# Mutating a minibinder against an Aeromicrobium peptidase

The target was a peptidase from Aeromicrobium, possibly a single domain of it.

Target sequence: MPADRTPRQSFDLIVTDVLASLQHQEPPAAPPVEVVVEEAPLLPSDWTDAVPTSTINPRGAGHRIVIYRLPITTRARTPEELTLHVVEVLLHRLADAWDISPDDLDPPS

Starting binder: HTTIDTFYFEFDGYLVRVDMIITDDEIYLIFTVFDAKEGPEGKVLGEHTLYVEGEKTEEELKIMAQVWFLVWREQQ

Predicted structure:
């Protein structure tokens, strides 16, 4: 029998599933996007704003999106909330990377 | 073998105790939050256990602890 997934492996699967659903909605000629998961952002010692759940940066002709697991999981109270948070983060970052309105993307059902 | 190491940090009027539990197979962090003026003998304002996956340096663990605390504080 395969071993149960660790929390990080479970998070990675959620990200993969959500991303696959959103990527089939990619507009024509959209720039490439790389999505990676990291545990936590590195923040200045005097950080006073909300902890970010993601960053987006240029990478070649496209963008690299980093999704931060710890801020997302710490804010989620249920597995359903966790999935909804991942959807929200990825939807908005992909819309930004593809230069479209978030309203143009349908969340996974 | 189990190794327990403890560090504290203070931020925004809170005192956070972080217990790092290191066994042969896993690392986890136990966070305990106190009012900084009352110290660790005062009321516990928050508690949380975080399972750490993969190899992490002490610096990486401290970054994770600080990020957890900042998110916890936002929710207060």
């Amino acid at each position: 029998m395969p071993a149960d997934r660790t929390p990080r492996q479970s998070f990675d699967l959620i990200v993969t599933d959500v991303l696959a659903s959103l990527q089939h909605q990619e507009p024509p000629a959209a720039p490439p996007v790389e999505v990676v998961v990291e545990e936590a952002p590195l923040l200045p010692s005097d950080w006073t704003d909300a902890v970010p759940t993601s960053t987006i940066n240029p990478r070649g002709a496209g963008h690299r999106i980093v999704i931060y697991r710890l801020p997302i999981t710490t804010r989620a109270r249920t597995p359903e909330e966790l999935t909804l948070h991942v959807v929200e983060v990825l939807l908005h970052r992909l819309a930004d990377a593809w230069d479209i309105s978030p309203d143009d993307l349908d969340p996974p059902s | 073998h189990t190794t327990i190491d403890t560090f504290y940090f203070e931020f925004d009027g809170y005192l956070v105790r972080v217990d790092m539990i290191i066994t042969d197979d896993e690392i986890y962090l136990i966070f305990t939050v106190f009012d900084a003026k009352e110290g660790p003998e005062g009321k516990v304002l928050g508690e949380h256990t975080l399972y750490v996956e993969g190899e992490k340096t002490e610096e990486e663990l401290k970054i994770m602890a600080q990020v957890w605390f900042l998110v916890w504080r936002e929710q207060q």

All structures and rankings here were computed predictions, and none was measured at the bench.

## The binder's helix

The first mutant combined Val67Thr and Gln75Met, and it ranked worse than the starting design, which served as the reference. Binder Val67 had rested against target Ala40, Pro41, Leu70 and Pro71, whereas threonine kept only Ala40 and Pro71. Met75 settled against target Thr74 and Arg75, which glutamine had only grazed. A hydroxyl in a nonpolar patch was a plausible cause, though the pairing left this open.

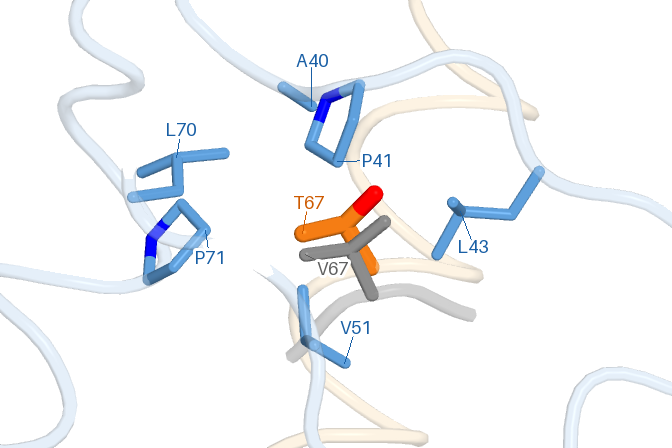
Val67Thr, with the old side chain in gray, the new one in orange, and target residues including Ala40, Pro41, Leu70 and Pro71 in blue. Here and below, any dashes link polar atoms that lie close in one sampled model; a bond that most other predictions lack is treated as absent in the text.

Trp68Thr with Val71Tyr ranked far worse. In the reference, binder Trp68 lay against target Thr74, and binder Val71 sat among target Val51, Pro71, Thr74 and Arg75. The mutant could not be placed reliably on the target. Losing the tryptophan's broad surface, crowding a valine site with an aromatic ring, or both could have been responsible.

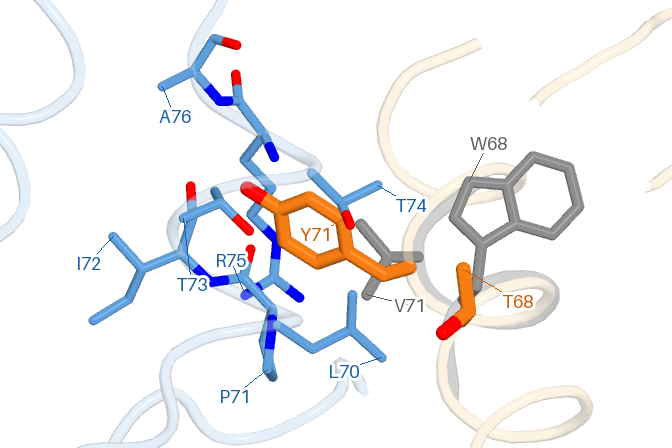
Val71Tyr and Trp68Thr, laid onto the reference pose near target Pro71, Thr74 and Arg75.

Val71Tyr paired with Gln75Asn also ranked far worse. Again no dependable complex emerged, although binder Trp68 was intact and Gln75 had had little contact to lose. Suspicion fell on the shared tyrosine, which was probably too bulky for the space that valine occupied.

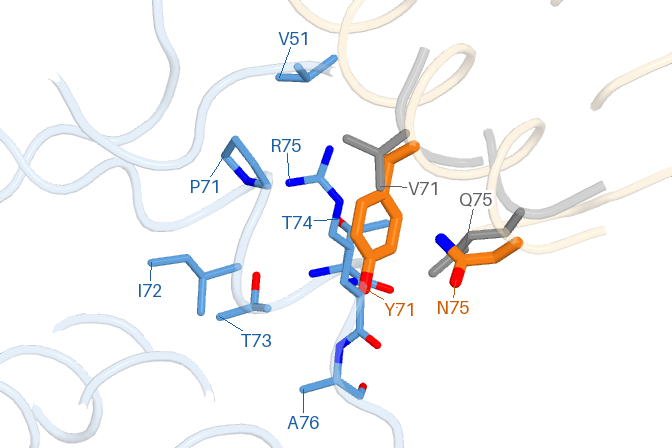
Val71Tyr and Gln75Asn, laid onto the reference pose beside target Val51, Pro71, Thr74 and Arg75.

The mutant carrying Val67Ile and Glu74Asp ranked far worse, and its position on the target was uncertain. Binder Glu74 had touched target Ala50, hydrogen-bonded to the backbone of target Val51 and formed a salt bridge with target Arg75. Aspartate keeps the charge but is one carbon shorter, so it may have failed to reach these partners. The extra bulk at binder position 67 could also have contributed.

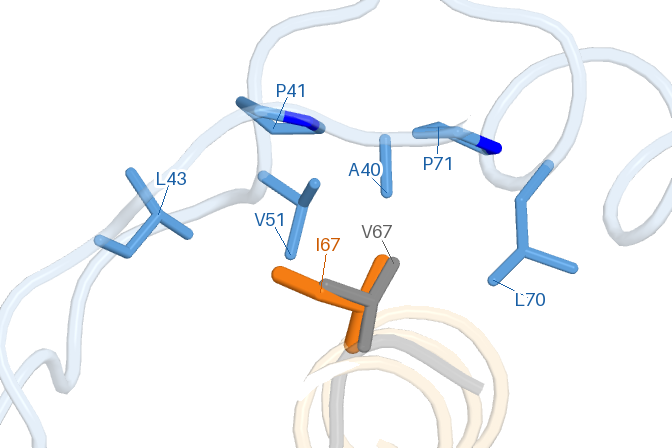
Val67Ile, with target Ala40, Pro41, Leu70 and Pro71.

## The binder's strands

Phe11Glu, in the first strand, ranked far worse. The phenylalanine had only brushed target Ser45 and Trp47, and glutamate made no lasting contact. Elsewhere, binder Val67 lost target Pro71 and binder Glu53 lost its hydrogen bond to the backbone of target Arg8, while binder Trp68 gained target Leu70. So large an effect from a marginal contact suggested that the ring supported the binder's own fold.

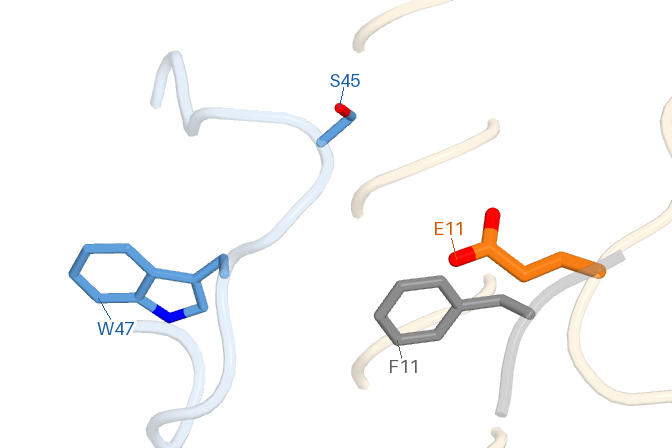
Phe11Glu beside target Ser45 and Trp47.

Thr23Ser and His48Ser, in the second and fourth strands, together ranked far better, and this mutant became the reference. Neither position contacted the target steadily, before or after. Two hydrogen bonds appeared elsewhere, from the backbone of binder Tyr51 to target Arg69 and from binder Gln66 to the backbone of target Pro44, while binder Glu53 lost its bond to the backbone of target Arg8. The smaller side chains may have let the binder seat itself differently, but neither could be credited alone.

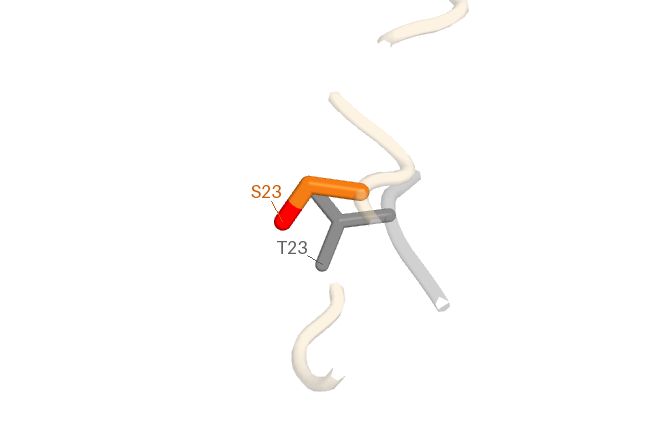
Thr23Ser, with the earlier binder laid onto the new pose and no target residue near enough to draw.

Leu50Phe, in the fourth strand, ranked better and was carried forward with both serines as the new reference. Leucine had lain against target Arg69 and Leu70. Phenylalanine kept both and extended to target Glu39 and Thr73, although binder Met64 lost touch with Glu39. The broad ring probably covered this surface more fully, since even charged and polar residues offer carbon atoms to pack against.

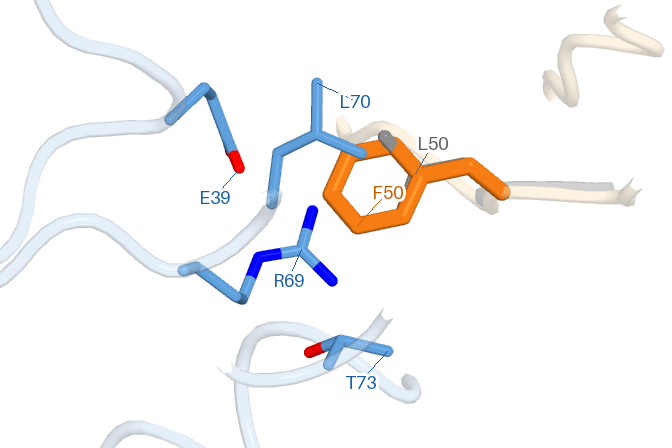
Leu50Phe among target Glu39, Arg69, Leu70 and Thr73.

Tyr51Ala with Gln75Asp ranked about the same, so the reference stood. Like tyrosine, binder Ala51 touched target Pro7 and hydrogen-bonded to target Arg69. That bond came from the binder's backbone, which probably explained why the ring was dispensable. Asp75, at the end of the helix, had no stable partner on the target.

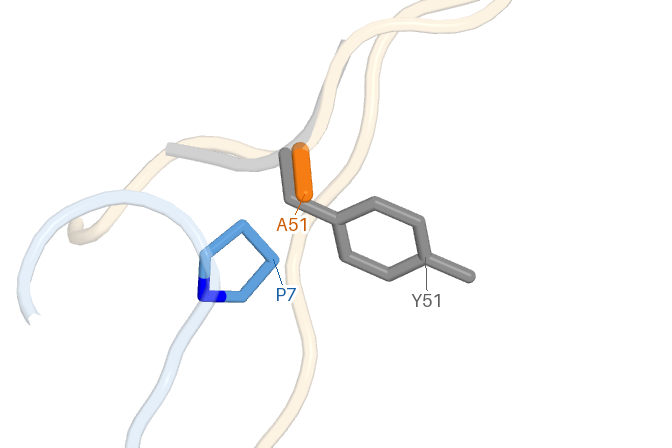
Tyr51Ala next to target Pro7.

## The helix and the strand and loop before it

On its own, Val67Glu ranked far worse. No trustworthy placement was predicted, so there were no new contacts to read. Valine's neighbours, target Ala40, Pro41, Leu70 and Pro71, were all nonpolar, and a carboxylate among them would presumably have shed water with no opposite charge to compensate.

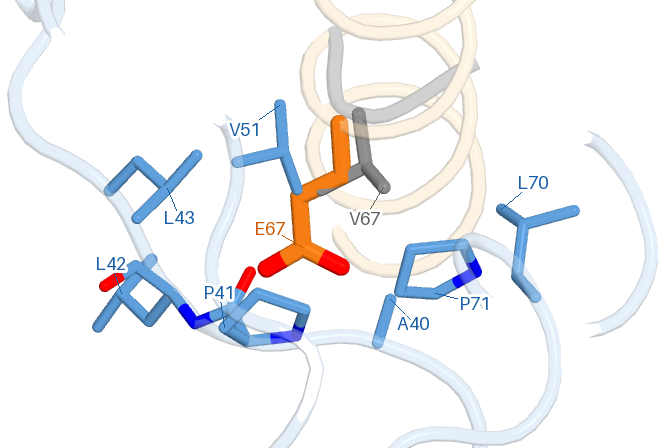
Val67Glu, laid onto the reference pose among target Ala40, Pro41, Leu70 and Pro71.

Gln75Asn left the ranking essentially unchanged. The shorter amide gave up glutamine's faint contact with target Thr74 and Arg75 at no apparent cost. This strengthened the case that tyrosine had done the damage in the earlier pairing with Val71Tyr.

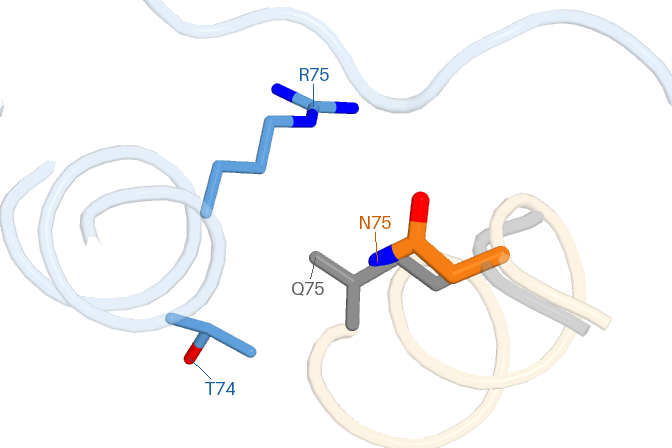
Gln75Asn near target Thr74 and Arg75.

Combining Phe31Tyr with Glu53Ser gave a mutant that ranked far worse. In the binder's loop, Glu53 had hydrogen-bonded to target Thr6 and leaned on Thr6 and Arg8; serine bonded to target Arg8 and Glu39 instead. Binder residue 31, in the third strand, scarcely reached target Leu70 with either ring. Among other shifts, binder Gln66 lost its bond to target Pro44 and binder Val67 lost target Pro71. Either the altered loop contacts or the added tyrosine hydroxyl might have displaced the helix.

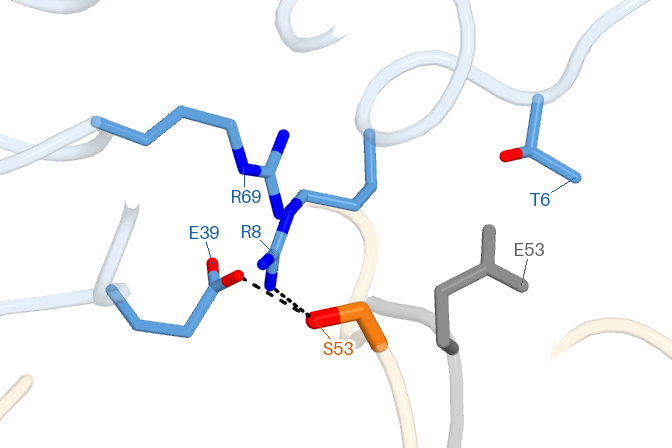
Glu53Ser with target Thr6, Arg8, Glu39 and Arg69.

Tested alone, Val67Ile ranked worse. Isoleucine picked up target Leu43 and Val51 but lost Ala40. Farther away, binder Phe50 left target Thr73, and binder Glu53 traded target Thr6 for a salt bridge with target Arg8 and a backbone hydrogen bond to target Glu39. One extra carbon seemed enough to shift the binder, and the new contacts did not make up for it.

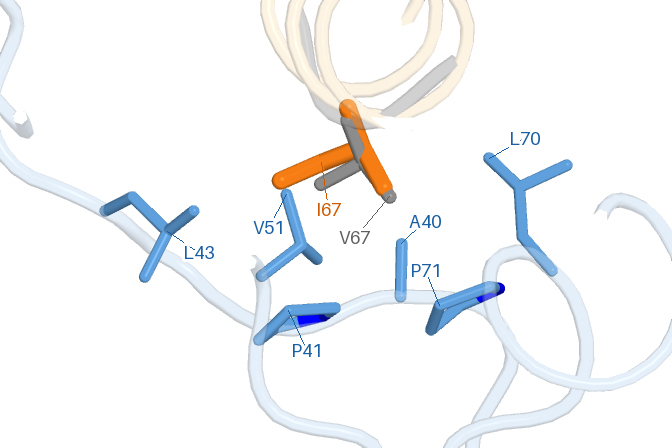
Val67Ile among target Ala40, Pro41, Leu43, Val51, Leu70 and Pro71.

Phe50Tyr with Glu53Arg ranked about level with the reference. Binder Tyr50 preserved the ring's packing and added hydrogen bonds to target Glu39, Arg69 and the backbone of Leu70. Binder Arg53 lost target Thr6 and formed a salt bridge with target Asp12, but brought its positive charge close to target Arg8. Gains and losses may have cancelled, or both mutations may have mattered little.

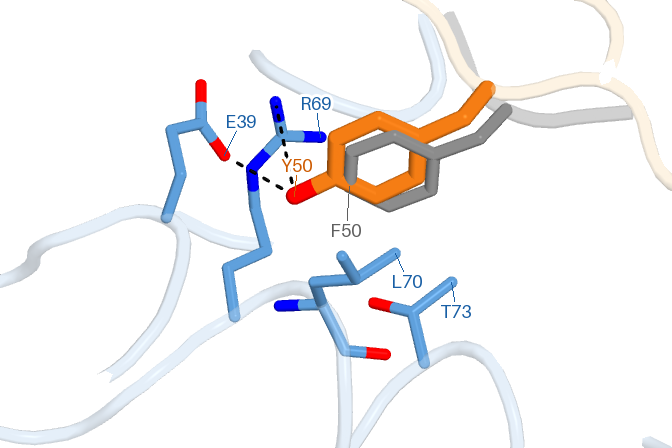
Phe50Tyr with target Glu39, Arg69, Leu70 and Thr73.

Back on the helix, Gln66Thr with Glu74Tyr ranked worse. Threonine lost the hydrogen bond to the backbone of target Pro44. Tyrosine lay against target Asp49 and Ala50, without glutamate's bond to target Val51 or its salt bridge to target Arg75. A new bond from binder Arg73 to the backbone of target Trp47 apparently did not replace these polar links, though the cost could not be divided between the mutations.

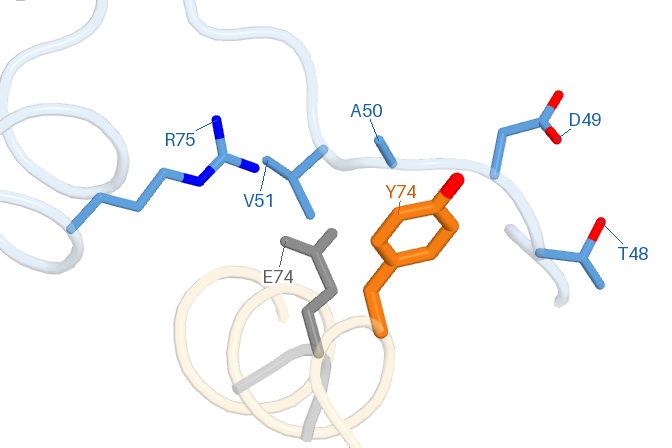
Glu74Tyr near target Asp49, Ala50, Val51 and Arg75.

Ile4Glu and Gln75Met together made no real difference to the ranking. Binder position 4, in the first strand, had no regular target contact with either side chain. Methionine again rested on target Thr74 and Arg75, without evident benefit. Its tolerance here pointed to Val67Thr as the likelier problem in the first mutant.

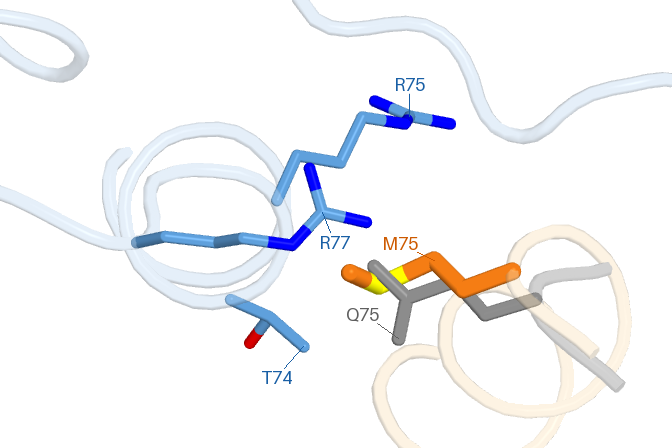
Gln75Met beside target Thr74, Arg75 and Arg77.

## The nonpolar contacts

Met64Trp with Val67Met ranked far worse. Binder Trp64 retained target Leu70 and added Glu39 and Ala40, while binder Met67 exchanged target Pro71 for Val51. The hydrogen bond from binder Gln66 moved along the target backbone from Pro44 to Ser45. Two larger side chains on one face may have pushed the helix out of position, but their separate effects were unknown.

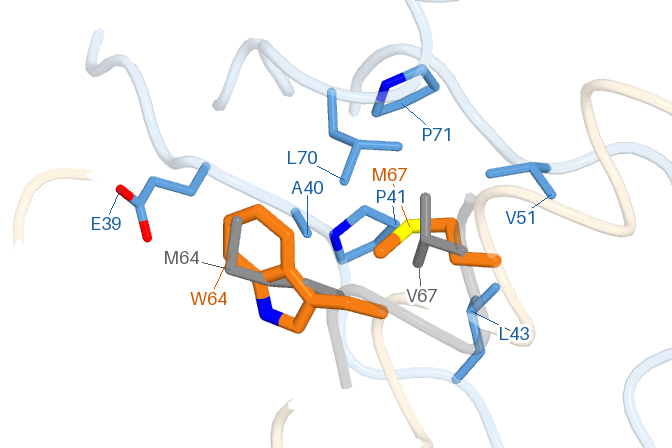
Val67Met and Met64Trp with target Glu39, Ala40, Pro41, Val51, Leu70 and Pro71.

With Leu70His in the binder's helix, the ranking stayed about the same. Leucine had touched target Trp47 and Val51, and histidine kept only Trp47, while binder Gln66 and Val67 both gained target Leu43. A histidine ring can lie against tryptophan, which may be why this site accepted a more polar residue.

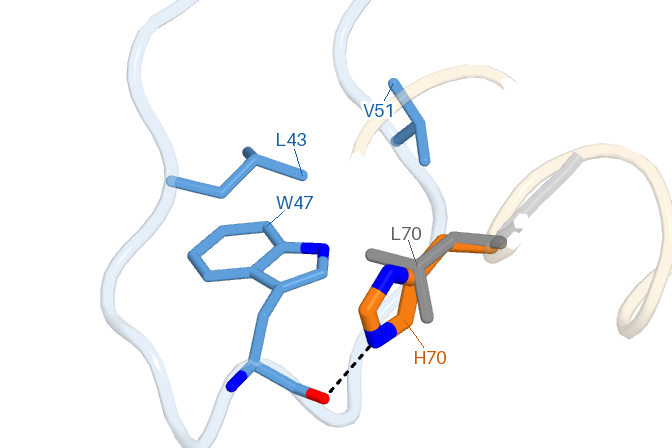
Binder Leu70His beside target Leu43, Trp47 and Val51.

Phe50Pro ranked worse. Of the ring's partners, target Glu39, Arg69, Leu70 and Thr73, proline kept only Leu70. Neighbouring binder Tyr51 lost its backbone bond to target Arg69, and binder Glu53 moved from target Thr6 to Glu39. Proline is small and fits strands poorly, so it probably both removed packing surface and distorted the backbone.

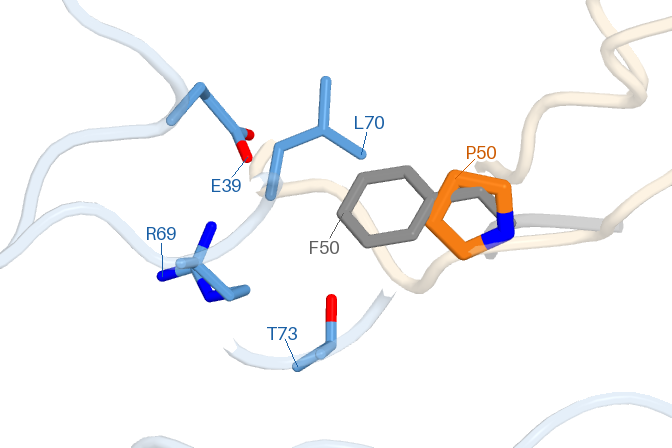
Phe50Pro with target Glu39, Arg69, Leu70 and Thr73.

Val71Ile ranked on a par with the reference. Isoleucine met the same target residues as valine: Val51, Pro71, Thr74 and Arg75. Unlike binder position 67, this site seemed to have room for an extra carbon, although both mutants with tyrosine here had ranked far worse.

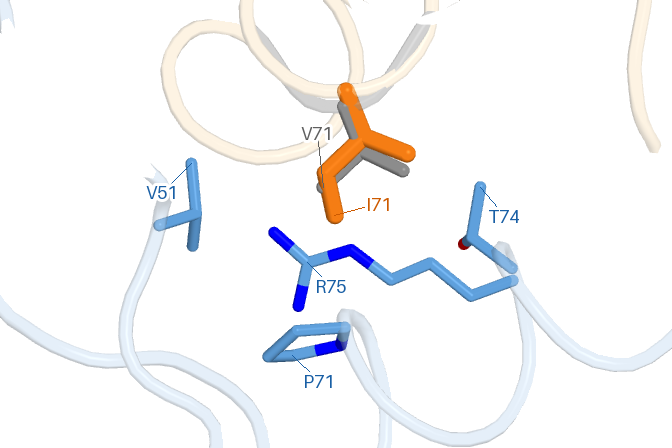
Val71Ile among target Val51, Pro71, Thr74 and Arg75.

## The whole interface

The best design carried Thr23Ser, His48Ser and Leu50Phe. It ranked far better than the start, and its interface was predicted with confidence.

Final binder: HTTIDTFYFEFDGYLVRVDMIISDDEIYLIFTVFDAKEGPEGKVLGESTFYVEGEKTEEELKIMAQVWFLVWREQQ

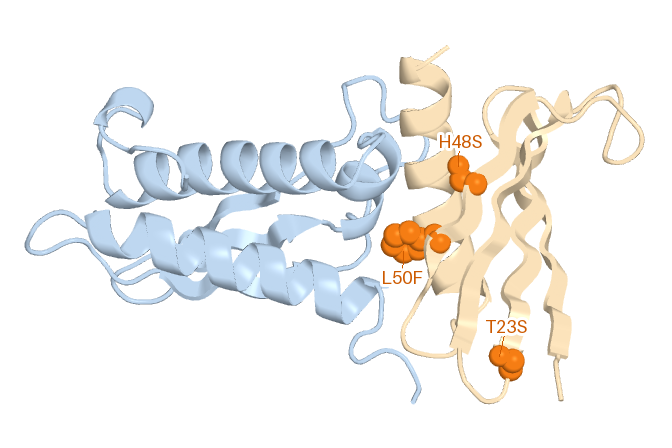
The final complex, with the target in pale blue, the binder in pale orange and the side chains that differ from the start as orange spheres.

The predictions favored a helix presenting compact nonpolar side chains to the target surface around Pro41, Val51, Leu70 and Pro71. Binder position 67 did best with valine, and position 71 accepted valine or isoleucine. Binder Ile63 and Met64 added contacts with target Leu42 and Leu70, respectively. Around this patch, the favored design kept polar side chains with enough reach: binder Gln66 for the backbone of target Pro44, Glu74 for target Val51 and Arg75, and Glu53 for target Thr6. Those three were changed only in double mutants, so their individual importance was less certain.

On the strands, the predictions favored an aromatic ring at binder position 50, a backbone at 51 able to bond to target Arg69, phenylalanine at 11, and the serine pair at 23 and 48. The side chains at binder positions 4, 51, 70 and 75 appeared to tolerate change. The changes to avoid, by these predictions, were charge or extra bulk at 67 and probably a hydroxyl there too, a large ring at 71, proline at 50 and glutamate at 11.